Researcher: The target is a tetR-family bacterial regulatory protein from Enterobacterales, possibly just one domain of it. The family consists of transcriptional regulators that bind DNA. The binder is an 88-residue minibinder.
Target sequence: MPKPEYSQCLTTSSSMQEKIKDITHNLLIAHGYHKTTFGVIAKALQITTTNIHYHFGNKNHLVEIVVREYVAEAKKNHSIIWLDTTTLEQKVAQVVAYNYRLYRKYNPDDKGRHPWSLIGRLLLESDVLSDAAYRSLASFTQTMYDVISQAVEYAWQQG
Starting binder sequence: MSELTKKLKIIKEKLQKLKILDNSEDAEEEIEKLEDEIDEDIDELSDIEEGVDKEIVIKMIIFMPFMSGRQFFKAAKVIEVLFKKLKK

Predicted complex (target, then binder):
């Protein structure tokens, strides 16, 4: 029997599950929920739709996972900025820099013609999302309100 | 509505117009004019001597992540102005 692939993953390889999630993330931003189909994903990765079904079952489940993981990472990155001991002006500058980096990933020509925010894109399509995906998106908004309020309250008390 | 709140509403409406124009062909001159108007409105906002409650600053910061690429630099300038106007 060959050695388990996870031993080699310690060296940098992405699993097929991770590749499917990564491409789904990018397609959701670029094209939205309806146009992000297993057929499109399978073609982009040169795999079968059966392979995607094996890993994720259905589109709603794949999207729930992608949204949940993105929201968890976004909450973490934003909370680090907002809850740091930096000034409010420094926090705003860091959030601008973070968003500008994401923006440039999808707009390398700096012309602003392409969507770049998964959360912004999917909130416009919230009526077609599963309840679990929608609750994940809503939890991001609530967490941002909470950490931003704390940062502004701290700055207000200093002034 | 206070003078400061009216000016903020005008700025937010112009930022939304800027987003619509970004998707239009041959709108470069109109975009530049609107950007200049927004900059002037931000300068006027800075000159208003009225202070702001923290809730206004929070709402503007929360609005920022939903902006297009051109808008968030202008929104950041608005937030910096509002932060200097925070009242105790």
């Amino acid at each position: 029997m060959p050695k388990p692939e996870y031993s080699q993953c310690l060296t940098t390889s992405s699993s097929m599950q991770e590749k499917i999630k990564d491409i789904t993330h990018n397609l959701l931003i670029a094209h939205g929920y309806h146009k992000t189909t297993f057929g499109v994903i399978a073609k982009a990765l040169q795999i079968t739709t059966t392979n995607i079904h094996y890993h994720f079952g259905n589109k709603n489940h794949l999207v729930e996972i992608v949204v949940r993981e993105y929201v968890a990472e976004a909450k973490k990155n934003h909370s680090i900025i907002w809850l740091d001991t930096t000034t409010l002006e420094q926090k705003v500058a860091q959030v601008v820099a973070y968003n500008y980096r994401l923006y440039r990933k999808y707009n390398p020509d700096d012309k602003g013609r392409h969507p770049w925010s998964l959360i912004g894109r999917l909130l416009l399509e919230s009526d077609v999302l599963s309840d679990a995906a929608y609750r994940s998106l809503a939890s991001f908004t609530q967490t941002m309100y909470d950490v931003i309020s704390q940062a502004v309250e701290y700055a207000w008390q200093q002034g | 509505m206070s003078e400061l709140t009216k000016k903020l509403k005008i700025i937010k409406e112009k930022l939304q117009k800027l987003k619509i124009l970004d998707n239009s062909e041959d709108a470069e001159e109109e975009i530049e004019k609107l950007e200049d108007e927004i900059d002037e409105d931000i300068d006027e906002l800075s000159d208003i001597e009225e202070g702001v409650d923290k809730e206004i600053v929070i709402k503007m910061i929360i609005f920022m992540p939903f902006m297009s690429g051109r808008q968030f630099f202008k929104a950041a300038k608005v937030i910096e102005v509002l932060f200097k106007k925070l009242k105790k």
How does the starting design sit?

Modeller: Mostly through its third and fourth helices. In helix 3, binder Ile58, Ile61 and Ile62 lie against the target's Tyr145, Ile148, Val152 and Trp82, while binder Lys54 forms a salt bridge with target Glu153. Binder Phe66 reaches target Gly120 and Leu123. In helix 4, binder Phe72 and Phe73 meet the target's Val96, Asn99, Tyr100 and Tyr103, and binder Phe83 covers Leu88 and Glu89. All of this is computed: both the structures and the effects of mutations come from modelling, and no experiment has tested them.

Researcher: Start near the C-terminus, with K87F. Should this design bind worse than the running best?

Modeller: No, about the same is predicted, so Lys87 stays. Lys87 sits in a loop with only loose contact to target Trp156. Phe87 rests on the target's Leu88, Ala155 and Trp156, but binder Phe72 loses Tyr103. The new aromatic contact may simply offset that loss.

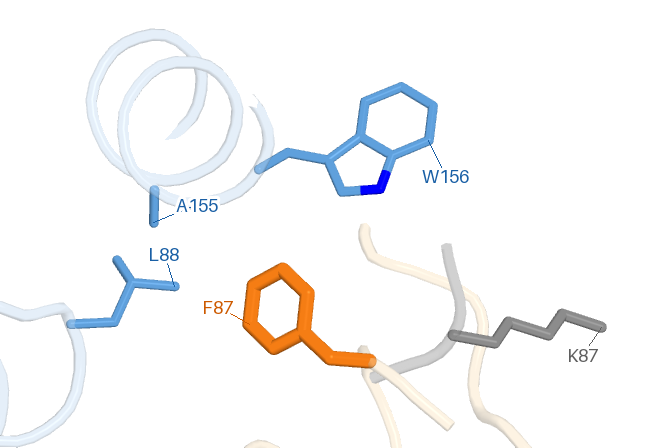
K87F with the old side chain in gray, the new one in orange and the target's Leu88, Ala155 and Trp156 in blue. Dashes in these pictures mark polar contacts in a single prediction; the discussion ignores those that don't recur across predictions.

Researcher: Does binding rise with E55P + L86I + K87F?

Modeller: No, it is predicted to fall, and none of the three is kept. Glu55, in helix 3, was only near target Tyr145, and Leu86 and Lys87 only near Trp156. The model gives no pose for this design that can be trusted, so its new contacts can't be read. Proline fits poorly inside a helix, which may be the trouble, but L86I is not ruled out.

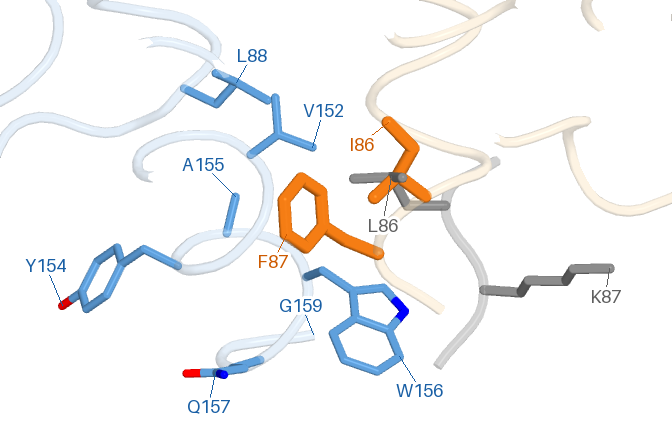
L86I and K87F laid onto the earlier design's pose, near target Leu88, Val152, Tyr154, Ala155, Trp156, Gln157 and Gly159.

Researcher: In which direction does A76L push binding?

Modeller: Nowhere, by prediction; Ala76 stays. It sits in helix 4, lightly touching target Val92 and Val96. Leu76 packs against target Tyr100 instead. Binder Ile62 gains Ile148, but Ile61 loses it, and the Lys54 salt bridge to Glu153 disappears. The added greasy contact probably pays only for what goes missing.

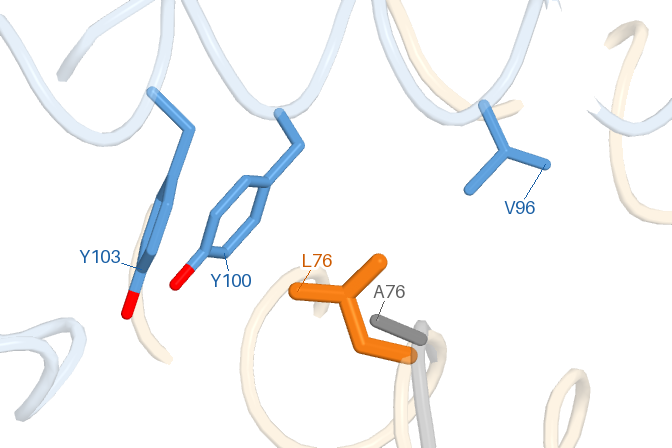
A76L beside the target's Val96, Tyr100 and Tyr103.

Researcher: And A76P at the same place: should it bind worse than the running best?

Modeller: No, it is expected to match it, and Ala76 stays again. Pro76 packs more firmly on target Val92 and Val96, but binder Glu80 now lies close to target Glu89. Those like charges may cancel the gain.

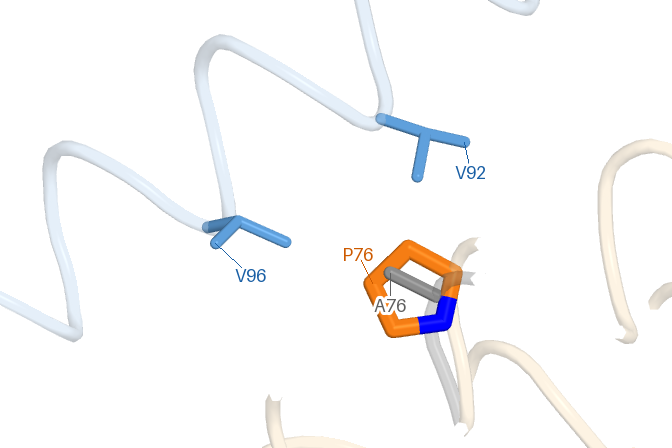
A76P beside the target's Val92 and Val96.

Researcher: Does binding rise after S68G?

Modeller: Yes, the prediction is a rise, and Gly68 joins the running best. Ser68 lies in the loop between helices 3 and 4, grazing target Trp116. Gly68 grazes Trp116 and Tyr103, while binder Met64 picks up Val92. These contacts explain little; glycine's flexibility may let the loop settle better.

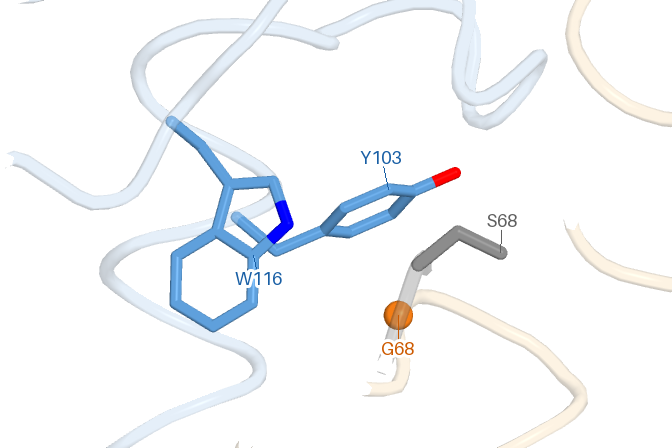
S68G near the target's Tyr103 and Trp116.

Researcher: With Gly68 in place, which way does F83I push binding?

Modeller: Upward, according to the model, and Ile83 is carried forward. Phe83, in helix 4, was on target Leu88 and Ala155. Ile83 packs on Leu88, Glu89 and Val92. Binder Lys54 and Met64 each lose a contact, yet the smaller aliphatic side chain seems to suit this aliphatic patch.

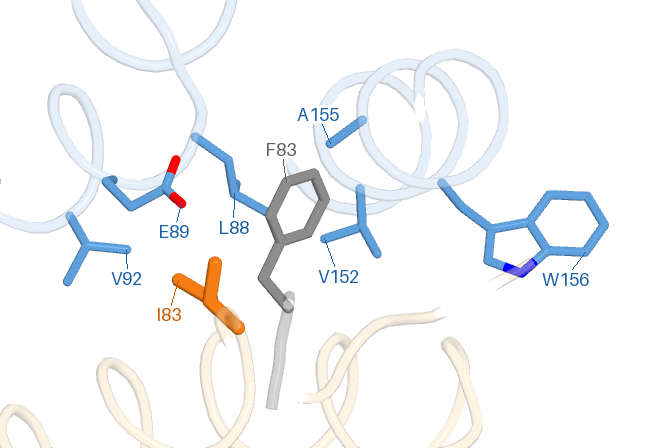
F83I among the target's Leu88, Glu89, Val92, Val152, Ala155 and Trp156.

Researcher: Should E28Q + I58A + F66Y bind worse than the running best?

Modeller: Yes, worse is predicted, and all three are dropped. Glu28, in helix 2, had a salt bridge with target Arg113; Gln28 is merely nearby. Ile58 covered target Tyr145, Ser149 and Val152; Ala58 keeps only Val152. Phe66 leaves Ile119 and Leu123, and Tyr66 packs on Thr141. The whole pose shifts too. Lost charge pairing and lost greasy surface could both contribute, but the blame can't be divided.

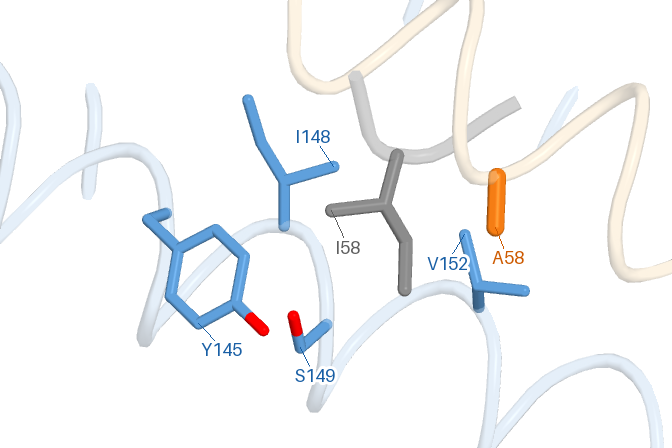
I58A beside the target's Tyr145, Ile148, Ser149 and Val152.

Researcher: Does binding rise with N23V?

Modeller: No, it is modelled as flat, so Asn23 stays. At the end of helix 1, Asn23 has no steady partner. Val23 packs on target Leu124, and binder Pro65 gains His78 and Met144. Why these extra contacts bring no predicted benefit isn't clear from the pose.

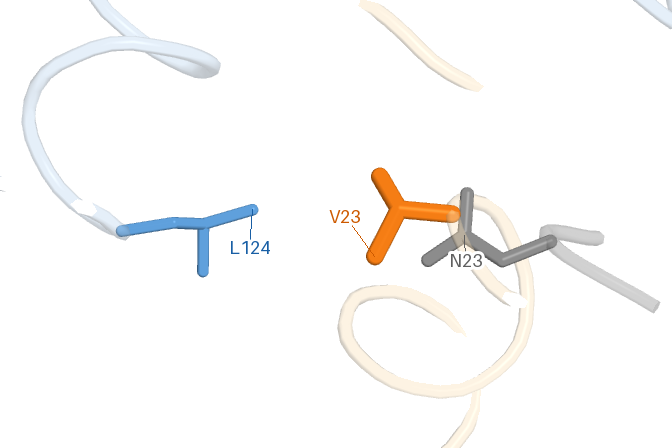
N23V beside the target's Leu124.

Researcher: In which direction does I62V push binding?

Modeller: Upward, by prediction; Val62 enters the running best. This helix 3 residue packs on target Tyr145 and Ile148 both before and after. The visible difference is next door, where binder Glu55 regains a hydrogen bond to Tyr145. That may help, though the contacts hardly account for the gain.

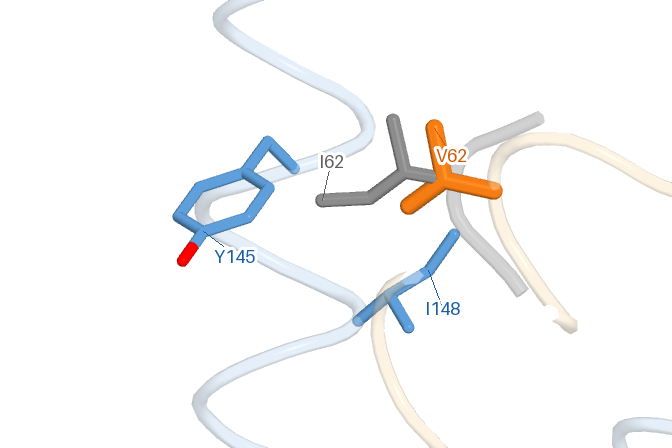
I62V beside the target's Tyr145 and Ile148.

Researcher: Should D22L + I58V + E80Q bind worse than the running best?

Modeller: No, about the same is expected, and none is adopted. Residue 22's backbone hydrogen bond to target Arg113 survives the change to leucine. Val58 still covers Tyr145, Ser149 and Val152. In helix 4, Glu80 had no steady partner, whereas Gln80's side chain bonds to the backbone of target Glu89 and packs on Val92. Lost contacts at binder Lys54 and Met64 may balance that.

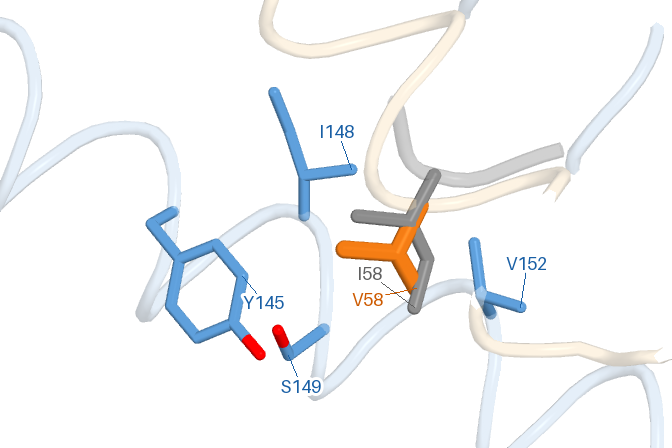
I58V beside the target's Tyr145, Ile148, Ser149 and Val152.

Researcher: Does binding rise with K54H + F73Y + K87A?

Modeller: No, a large fall is predicted, and all three are left out. Lys54 paired with target Glu153 and packed on Trp156; His54 keeps only Trp156. Phe73 packed on Tyr100 and Tyr103; Tyr73 lies on Val96 and Tyr100. Ala87 gains a backbone hydrogen bond to Trp156. The Glu28 salt bridge to target Lys111 also goes. Weaker charge pairing is a plausible cause, but no single mutation can be blamed.

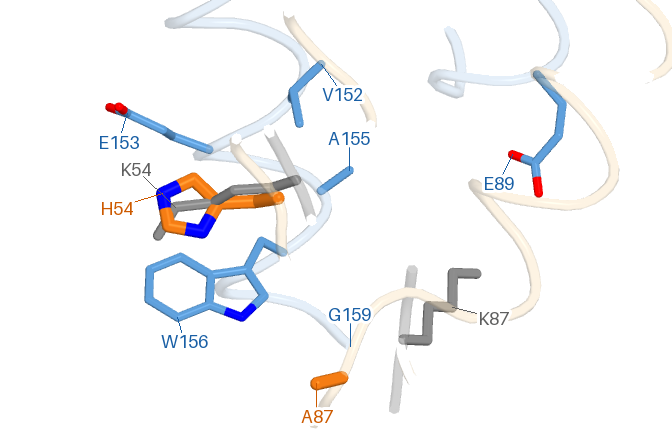
K54H and K87A near the target's Glu89, Val152, Glu153, Ala155, Trp156 and Gly159.

Researcher: Which way does F72Y + I83T + K87I push binding?

Modeller: Downward, in the model, so none is kept. Phe72 packed on target Val96, Asn99 and Trp116; Tyr72 gains a hydrogen bond to Asn99 but leaves Val96. Ile83 covered Leu88, Glu89 and Val92, and Thr83 holds only Leu88. Ile87 adds a backbone hydrogen bond to Trp156. Putting polar groups against a greasy surface may cost more than the new bonds return, though the mutations aren't separated.

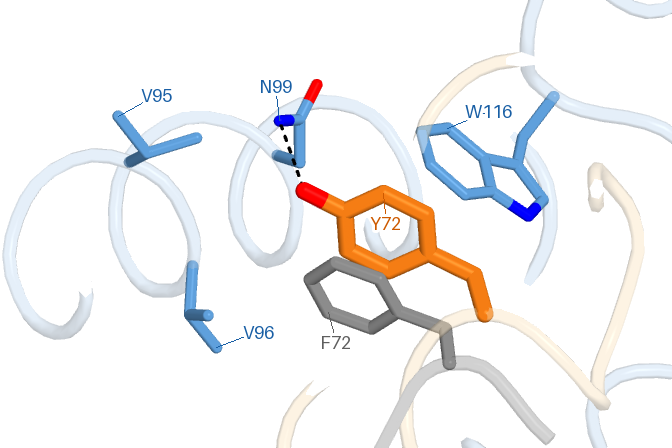
F72Y beside the target's Val95, Val96, Asn99 and Trp116.

Researcher: D26A is a lone mutation in the loop after helix 1. Should it bind worse than the running best?

Modeller: Yes, far worse is predicted, and Asp26 stays. Neither Asp26 nor Ala26 has a steady target contact. Elsewhere, binder Glu28 loses Lys111, Glu55 loses its hydrogen bond to Tyr145, and Ile61 loses Val92. Nothing at position 26 itself explains so large a drop.

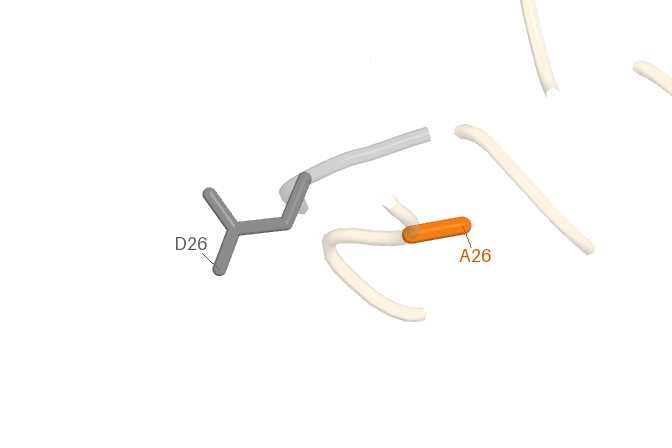
D26A with the old binder laid onto the new pose, where no target residue is close enough to be drawn.

Researcher: Does binding rise after E28D?

Modeller: No, it is predicted to stay level, and Glu28 remains. Glu28 forms a salt bridge with target Lys111; the shorter Asp28 only hovers near Lys111 and Arg113. Its retained negative charge may be enough here.

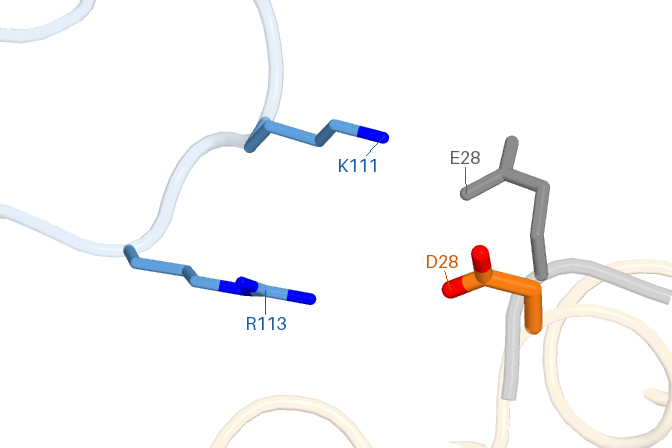
E28D near the target's Lys111 and Arg113.

Researcher: In which direction does D22K push binding?

Modeller: Sharply downward, by prediction, so Asp22 stays. Its backbone hydrogen bond to target Arg113 is lost, and Lys22 sits loosely by Gly112 and Arg113. Binder Lys19 gains Leu124, but Glu28 loses Lys111. Placing a positive charge beside Arg113 is the likely problem, since leucine here, in company, was tolerated.

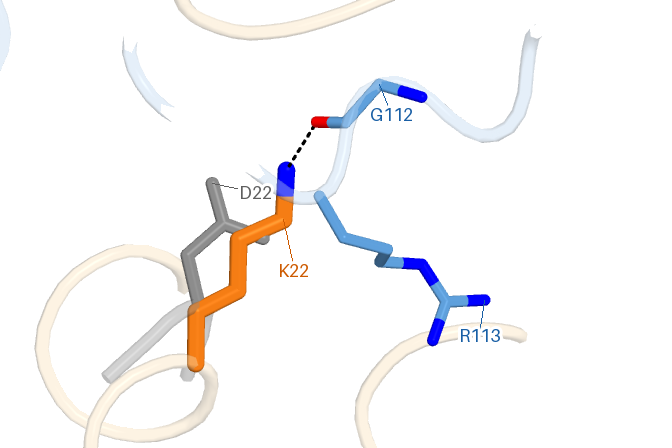
D22K near the target's Gly112 and Arg113, with the old binder laid onto the new pose.

Researcher: Should S24D, in the same loop region, bind worse than the running best?

Modeller: No, it is expected to be about equal, and Ser24 stays. Both side chains only skirt target Arg113. Asp24 has the opposite charge but forms no steady salt bridge, which may be why it adds nothing. Binder Glu55, Ile61 and Met64 each lose a contact.

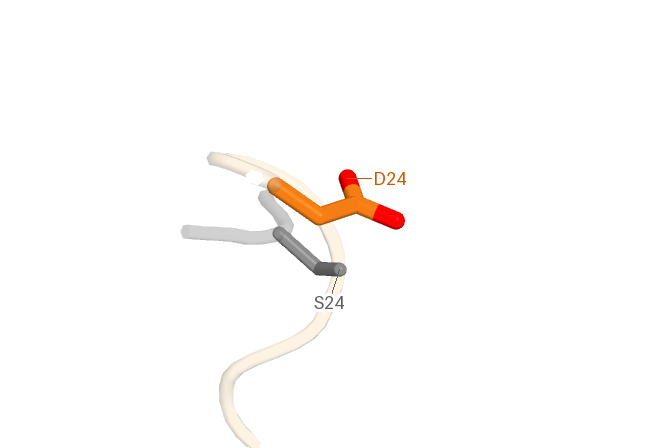
S24D in its loop, with no target residue close enough to be drawn.

Researcher: Does binding rise with E55L + P65K + F73Y?

Modeller: No, it is predicted to fall a long way, and all three are rejected. Glu55 had a hydrogen bond to target Tyr145, Pro65 brushed Asn99 and Trp116, and Phe73 packed on Tyr100 and Tyr103. No reliable pose emerges, so the new contacts are unknown. A lysine charge at this largely greasy surface may be costly, but the three aren't separated.

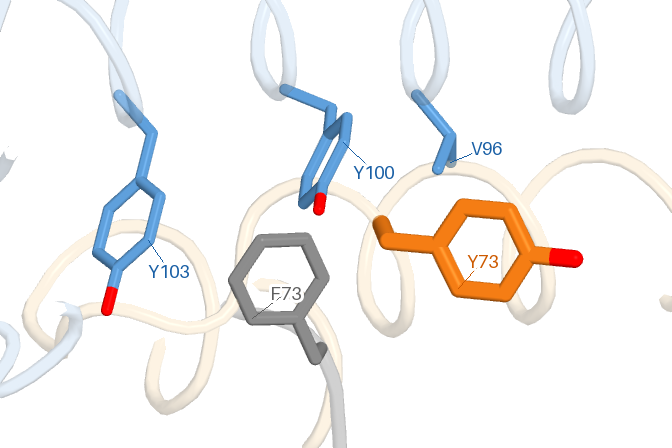
F73Y laid onto the earlier design's pose, beside the target's Val96, Tyr100 and Tyr103.

Researcher: Which way does N23V + P65M + F66Q push binding?

Modeller: Upward, the model predicts, and all three are carried forward. Val23 packs on target Arg121 and Leu124. Pro65 had only light contacts; Met65 reaches His78, Trp82, Val95, Phe140 and Met144. Phe66 leaves Ile119, while Gln66 packs on Leu123 and hydrogen-bonds to Thr141. Gly68 gains backbone hydrogen bonds with Trp116 and Ser117, though the Glu28 salt bridge is lost. Met65's long greasy side chain probably helps, but credit can't be assigned; N23V alone was flat on an earlier background.

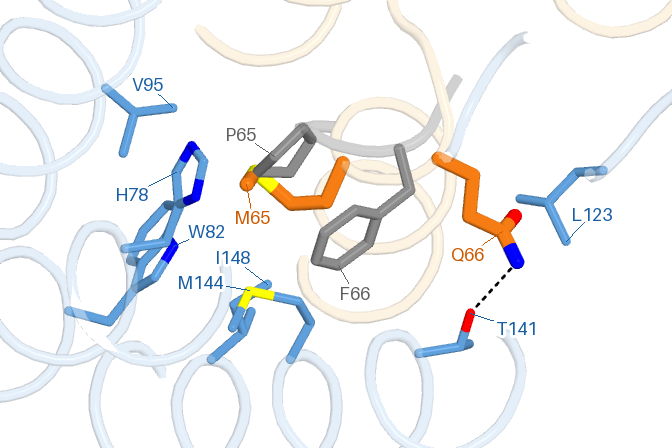
P65M and F66Q near the target's His78, Trp82, Val95, Leu123, Thr141, Met144 and Ile148, with the old binder laid onto the new pose.

Researcher: Where does that leave the running best?

Modeller: That last design is the overall best, predicted to bind far better than the start. It carries N23V + I62V + P65M + F66Q + S68G + F83I.
Final binder sequence: MSELTKKLKIIKEKLQKLKILDVSEDAEEEIEKLEDEIDEDIDELSDIEEGVDKEIVIKMIVFMMQMGGRQFFKAAKVIEVLIKKLKK

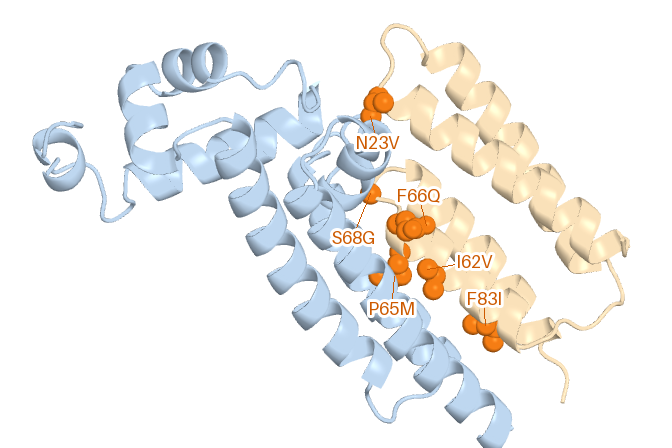
The whole final complex, with the target in pale blue, the binder in pale orange and the side chains that differ from the start as orange spheres.

Researcher: So what does this target want from a binder?

Modeller: The predictions favor a greasy core from helices 3 and 4. Binder positions 58, 61 and 62 want branched aliphatics against Trp82, Tyr145, Ile148 and Val152; valine is favored at 62, and 58 tolerates it. Methionine at 65 fills the pocket around His78, Trp82 and Met144. Phenylalanines at 72 and 73 serve the Val96, Asn99, Tyr100 and Tyr103 surface; tyrosine appears there only in losing combinations, so doubt remains. Isoleucine is favored over phenylalanine at 83, and glycine over serine at 68.

Around that core, the predictions favor a few polar features: lysine at 54 facing Glu153, and glutamine at 66 near Thr141, though the latter was tested only in company. Near Arg113, they warn against lysine at 22. Aspartate at 26 is worth keeping, even though its role is unexplained. Also best avoided, with less certainty, are proline at 55, alanine at 58 and lysine at 65, each seen only in combinations that lost.